Side-chain changes in a minibinder against PTS sorbitol transporter subunit IIA

The target, PTS sorbitol transporter subunit IIA: MTTELYTSTVTGIGADAPGMFEAGVIILFGEPVPPALADVSVVHAHTGELARDIEPGDVIAIGPAEYRVEQIGEQASGNMRELGHLVLYVDAGEQKLLPGAVHVTGPAPAPQTGARITVRAGG

The starting binder, 90 residues long: MKEGMSDEEMFEYLYNIFSKYFSKEDARRFAKIVVNLLKYAFGVEKVSDADFSGAKKVVDFLIEMAKKSKAEFNRAIAEVVDLIAPLAYQ

Predicted complex (target, then binder):
Amino acid sequence: MTTELYTSTVTGIGADAPGMFEAGVIILFGEPVPPALADVSVVHAHTGELARDIEPGDVIAIGPAEYRVEQIGEQASGNMRELGHLVLYVDAGEQKLLPGAVHVTGPAPAPQTGARITVRAGG
Amino acid sequence: MKEGMSDEEMFEYLYNIFSKYFSKEDARRFAKIVVNLLKYAFGVEKVSDADFSGAKKVVDFLIEMAKKSKAEFNRAIAEVVDLIAPLAYQ
């Protein structure tokens, strides 16, 4: 139905990542995650390369949760390619858009180990 | 915050401040996170070796957000991570 731009699987949830979820934030970081960043990250192992830059209107799915991209920072797609790194801010409102961030609309964050991550074209 | 603090001194400094705004358990976790982030951000094994001016800016920013709320603090951590994550491959 829609083109998948990226595929991955959650392999770990840092001990302090749930505090980020409560603040509406998901920090994705691909393996190998720097040890200093692991505790705040949702660690994943990609199975496909990002086919094109992520754009407003694209959908990031983490397990059953679907996040529509509203705004995306200039470095976010590059960071996703290079590091599997992306910071999702769910329903951020007026929050400043950071270079590696994506502002999305969607459900409260609750990612789990084993969840499939996809980015697919909007439509 | 004083130039030349050890990792343990920085942890205690942050713990004492964060425990004013958070539970003791959260304050311990957050202090450890910040110490680790400083070492990663400045490419050092010991906080005492970090560029003091830069480290102080990061620490003061995080403390300012902690005073506002736990949510603001956690978002500030995410901001710091956003800025330093690319260093993983340099």

The binder meets the target with two helices. Helix 2 lies against target D16 and the stretch from P34 to V40. Helix 4 crosses a largely nonpolar surface that includes target M20, I27, F29, V87 and L98, and hydrogen bonds to the backbone around it. All structures here, and all judgments of whether a change strengthens or weakens binding, are computed rather than measured. Each variant is made from the running best, initially the starting binder, and its changes are kept only if it improves on that design.

1. Y40R and R75L replace a tyrosine resting on target P34, A36 and L37 and an arginine bonded to the backbone of target A23. Binding is evaluated for the pair, which is predicted to hurt it greatly. The binder no longer has a reliable placement, so new contacts cannot be read. Putting a charge on a nonpolar patch and removing a hydrogen-bond donor are both plausible costs.

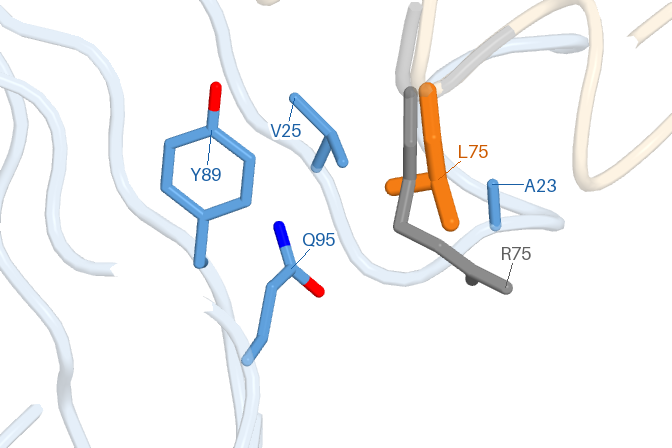
R75L beside target A23, V25, Y89 and Q95, with the old side chain gray, the new one orange and target residues blue. Only one of the repeated predictions is pictured each time, with dashes for its possible hydrogen bonds; the description keeps to bonds found in a majority of the models.

2. N36W, K70E and A78L alter an asparagine touching target A36, a lysine with no steady partner and an alanine against target I27. Predicted binding strength for this variant is far lower than for the running best. Again, no dependable bound arrangement emerges. Either enlarged side chain may crowd the interface.

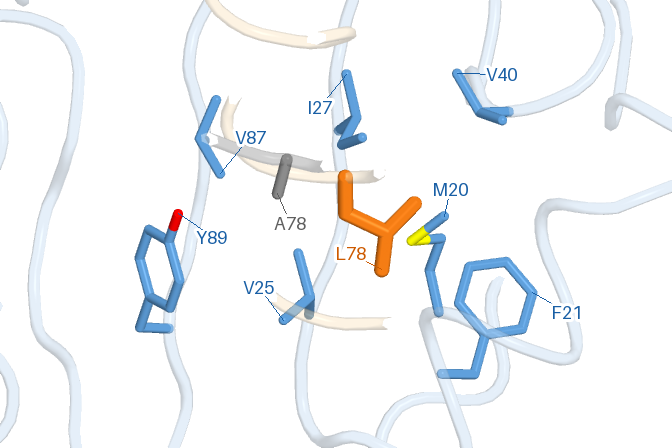
A78L, laid onto the earlier design's pose, among target M20, V25, I27, V87 and Y89.

3. V81N, A85Y and Y89L change the binder residues that meet, respectively, target L37, the F29 and H85 pair, and L83. Applied to this binder, they are expected to yield a much looser complex. Binder N81 touches target I27 and hydrogen bonds to H85, binder Y85 adds target L83, and binder L89 only grazes the surface. The new bond may not repay burying an amide and accommodating a large ring.

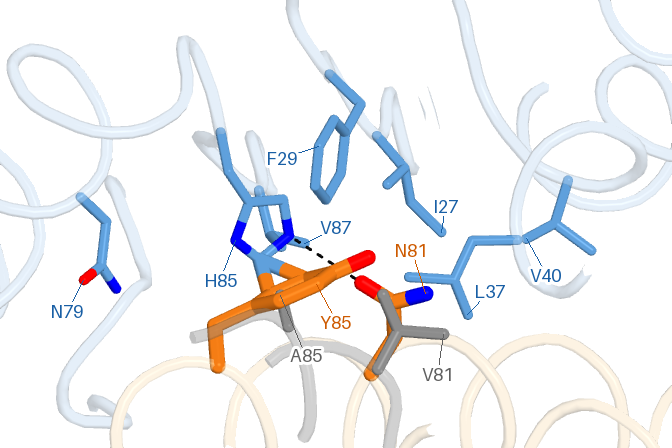
A85Y and V81N near target I27, F29, L37 and H85.

4. R75K, D82N and A85L act on helix 4. Binder R75 bonds to the target A23 backbone, and A85 meets target F29 and H85. Binder D82 lies against target V87, L98 and G100, bonding to the G100 and A101 backbone. On evaluation, the set sharply hurts computed binding. Lysine makes only glancing contact, asparagine loses the A101 bond, and leucine also reaches target L83. Lost hydrogen bonds or crowding at binder position 85 could be responsible.

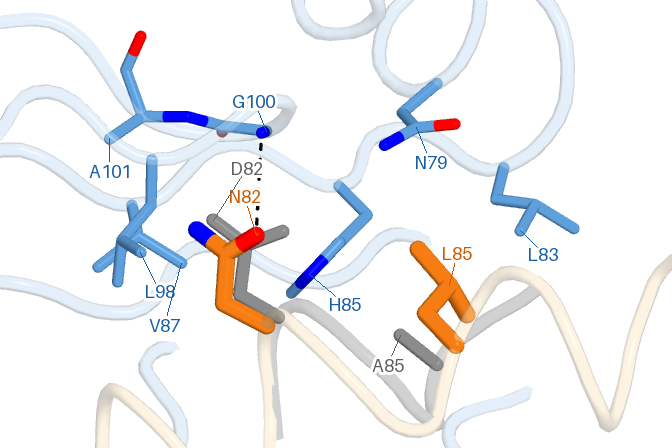
D82N and A85L with target L83, H85, V87, L98, G100 and A101.

5. A71F enlarges an alanine that skims target A23, while D82N neutralizes the aspartate bonded to target G100 and A101. Modelled binding seems stronger than for the running best, and both changes are kept. Binder F71 rests on target A23, and N82 retains the G100 bond. Binder R75 and A78 now meet target V25, while V81 takes over target I27 from A78. The ring may add useful nonpolar contact, and an amide may be cheaper to bury than a carboxylate. D82N alone is thus unlikely to explain variant 4.

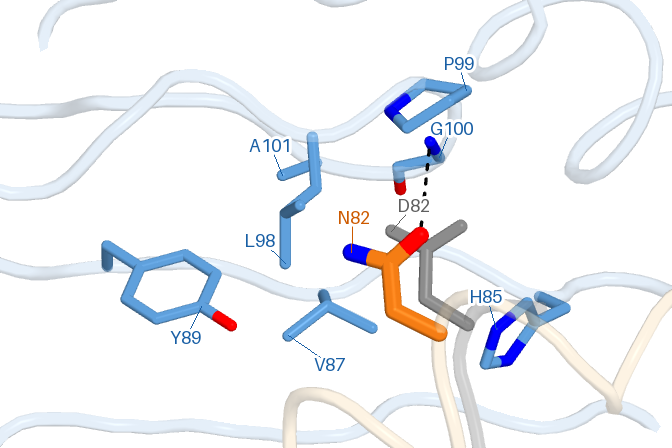
D82N among target V87, Y89, L98, G100 and A101.

6. Y40A, I77K and N82Q replace the ring covering target P34, A36 and L37, an isoleucine on target M20 and the asparagine bonded to target G100. Together they yield a looser predicted binder. Lysine forms a salt bridge with target D16, but alanine scarcely reaches A36, and glutamine trades the G100 bond for one to target Y89. The salt bridge apparently cannot offset the lost packing and backbone bond.

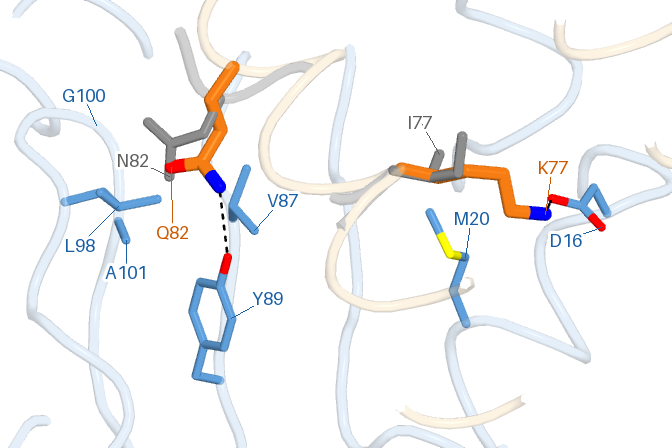
N82Q and I77K with target D16, M20, Y89 and G100.

7. S6T, N74L and A88P change a loop serine with no steady target contact, an asparagine that touches target M20 and bonds to the G19 backbone, and an alanine brushing target F29, P34 and L83. Binding is evaluated for the trio, which is predicted to help, so all three carry forward. Binder L74 sits on target M20 and A23, while T6 and P88 have no lasting partners. Binder R75 gains a bond to the target V90 backbone, and A78 and N82 engage target Y89. Leucine plausibly suits its nonpolar neighbors, though its contribution is not isolated.

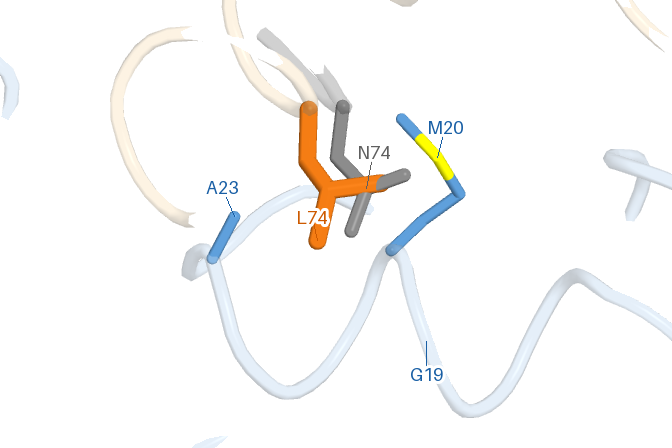
N74L beside target G19, M20 and A23.

8. R29M and E79H replace an arginine salt-bridged to target D16 and a glutamate lying on target L98. Computed binding strength is lower than for the running best. Methionine still touches D16, and histidine meets target Y89, Q95 and L98, hydrogen bonding to Y89. Binder K32 pairs with target D39, but binder N82 loses its bond to target Y89. Giving up the original charges may outweigh the gains.

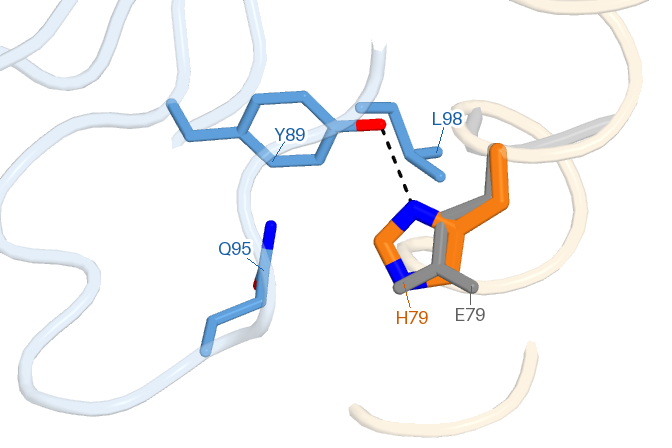
E79H with target Y89, Q95 and L98.

9. I33V shortens a side chain on target D16 and V40, and A85I enlarges one on target H85. Applied together, they yield a much looser binder in the prediction. Valine keeps both partners and isoleucine adds target F29, yet binder R75 loses target V25 and V90. A branched residue at binder position 85 may shift helix 4 enough to disturb distant contacts.

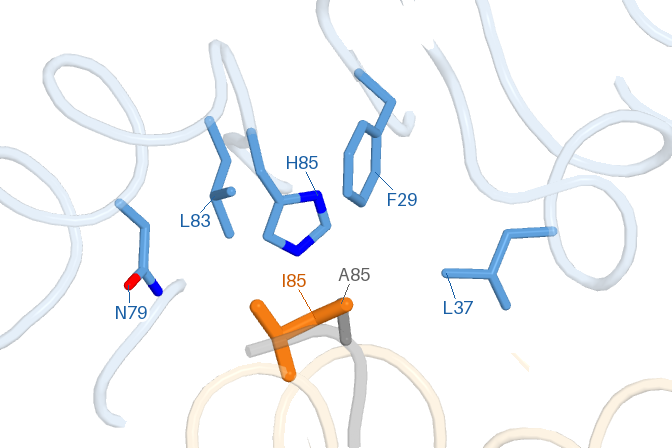
A85I near target F29, L37, L83 and H85.

10. E79L and N82Q alter the glutamate on target L98 and the asparagine bonded to target Y89 and the G100 backbone. On evaluation, the pair hurts predicted binding. Leucine keeps L98 and bonds through its backbone to target Y89, but glutamine makes neither of the asparagine's hydrogen bonds. As in variant 6, one extra methylene probably carries the amide out of register with G100.

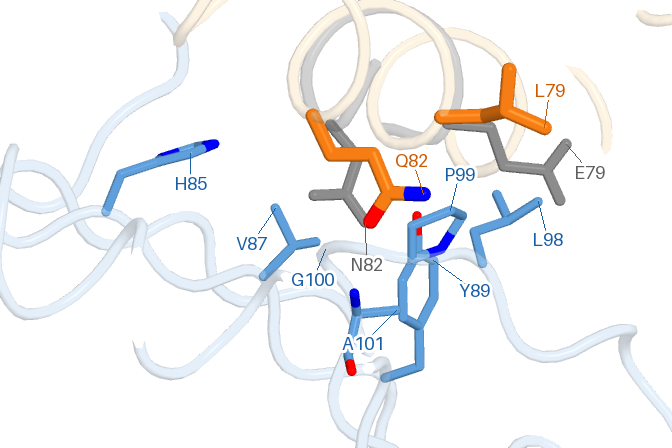
N82Q and E79L with target V87, Y89, L98 and G100.

11. F71M, L74P and L83Y change the ring on target A23, the leucine on target M20 and A23, and a leucine on target L98. Modelled affinity seems far lower than for the running best. Methionine and proline keep the old partners, but tyrosine finds none, and binder R75 loses its bonds to target V90 and Q95. Proline lacks a backbone amide hydrogen and may distort the helix beside that arginine.

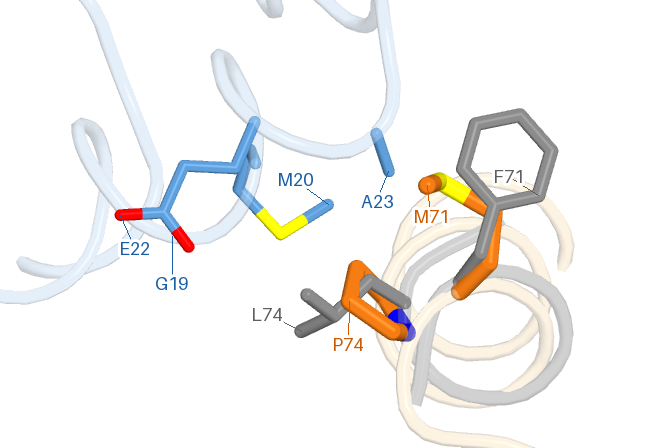
L74P and F71M beside target G19, M20, E22 and A23.

12. E79M and N82W replace the glutamate against target L98 and the asparagine nestled among target V87, L98, G100 and A101. They are expected to yield a much looser binder. Methionine retains L98, while tryptophan lies on target P99 and G100 without the former hydrogen bonds. Binder R75 again loses target V90. The indole is probably too large for the space the amide occupies.

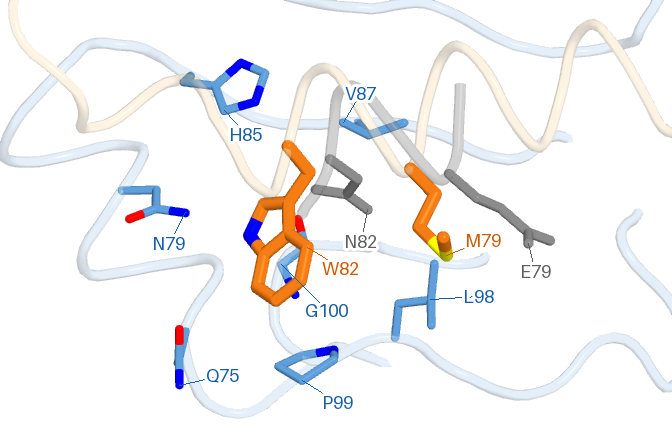
N82W and E79M near target V87, L98, P99 and G100.

13. K70Y and E79I change a lysine just within reach of target E22 and the glutamate on target L98. Binding is evaluated for the pair, which is computed to hurt it. Tyrosine only brushes target G19 and E22. Isoleucine keeps L98, but binder L83 loses it, and N82 loses its packing against target G100. Nonpolar bulk at binder position 79 seems a poor substitute for an acid.

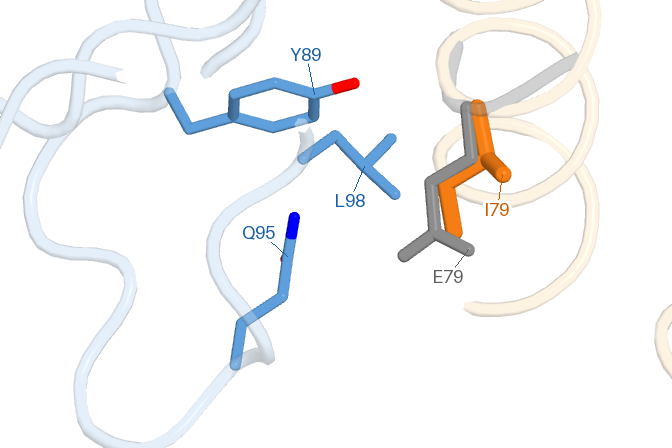
E79I with target Y89, Q95 and L98.

14. K70R and E79D alter the same lysine near target E22 and glutamate on target L98. Predicted binding strength is higher than for the running best, and both changes are kept. Arginine forms a salt bridge with E22. Aspartate retains L98 and bonds to target Y89 through both side chain and backbone, while binder N82 gives up its own bond to that tyrosine. The longer base and shorter acid may each place a polar group more favorably.

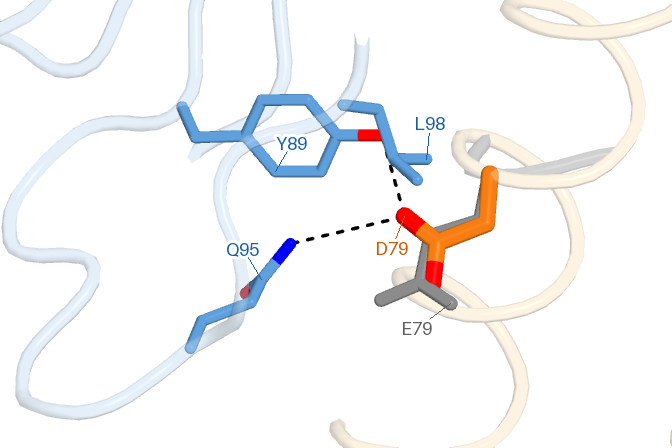
E79D with target Y89, Q95 and L98.

15. L74F and A85W put rings in place of the leucine on target M20 and A23 and the alanine on target H85. Applied to this binder, they yield a far looser modelled complex. Phenylalanine exchanges A23 for target G19, and tryptophan leaves H85, merely grazing target Q75 and N79. The indole likely finds no room where the methyl group sits.

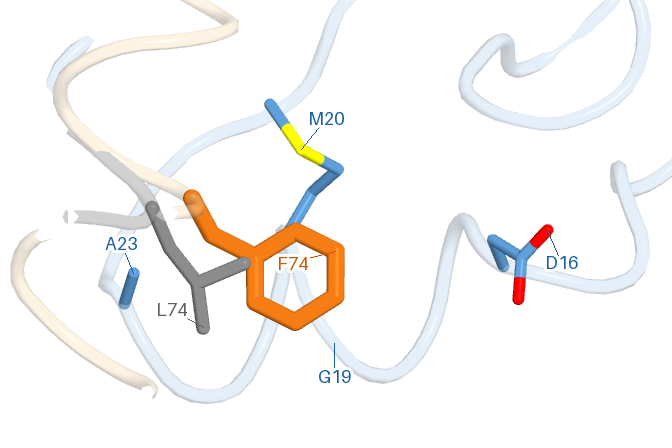
L74F beside target D16, G19, M20 and A23.

16. V81L and A85M lengthen the side chains on target I27 and H85, respectively. On evaluation, they badly hurt predicted binding. Both keep their partners, with leucine adding target L37 and methionine target F29, while binder Y40 loses target A36. These contacts do not explain so large a loss, though overfilling the interface could.

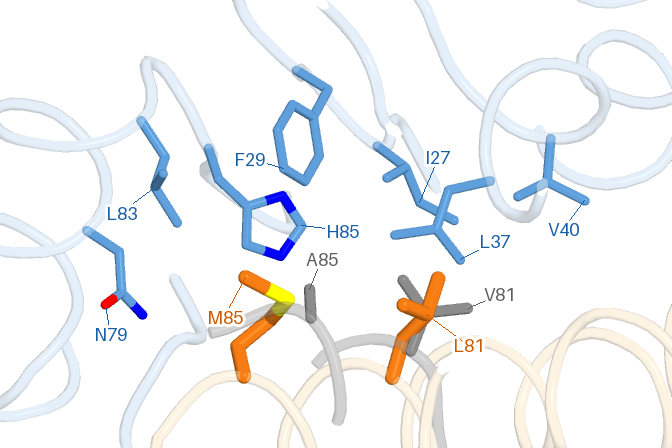
A85M and V81L among target I27, F29, L37 and H85.

17. R75H and Y89D replace the arginine bonded to target A23, V90 and Q95 and the binder tyrosine resting on target L83. Computed binding strength is far lower than for the running best. Histidine keeps the A23 and Q95 bonds and touches target V25 and Y89, but misses V90. Aspartate has no steady partner. Shorter reach and lost aromatic packing may both contribute.

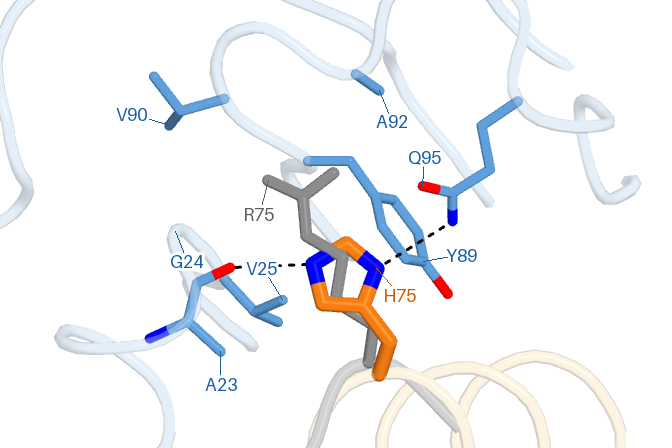
R75H with target A23, V25, Y89, V90 and Q95.

The best design overall is variant 14, predicted to bind far better than the starting binder. It carries S6T, K70R, A71F, N74L, E79D, D82N and A88P.

Its sequence: MKEGMTDEEMFEYLYNIFSKYFSKEDARRFAKIVVNLLKYAFGVEKVSDADFSGAKKVVDFLIEMAKKSRFEFLRAIADVVNLIAPLPYQ

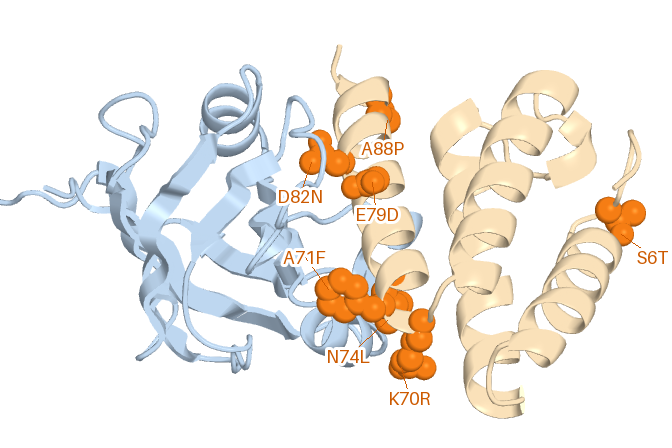
The whole final complex, with the target pale blue, the binder pale orange and side chains that differ from the start as orange spheres.

Because every variant combines changes, preferences at single positions remain inferences. The predictions favor a closely seated helix 4 with a nonpolar face: binder F71, L74 and I77 over target M20 and A23, binder A78 and V81 on target V25 and I27, and binder Y89 on target L83. Helix 2 supports it with I33 on target D16 and V40, and Y40 across target P34, A36 and L37.

Among polar residues, they favor particular lengths: arginine at binder position 70 for target E22, arginine at 75 for target Q95 and the A23 and V90 backbone, aspartate at 79 for target Y89, and asparagine at 82 for the target G100 backbone. They favor keeping alanine at binder position 85, where every larger residue tried accompanies a large predicted loss. They also argue against enlarging binder residues 78, 81 or 82, removing the acid at 79, placing proline or phenylalanine at 74, and giving up the binder's Y40, R75 or Y89.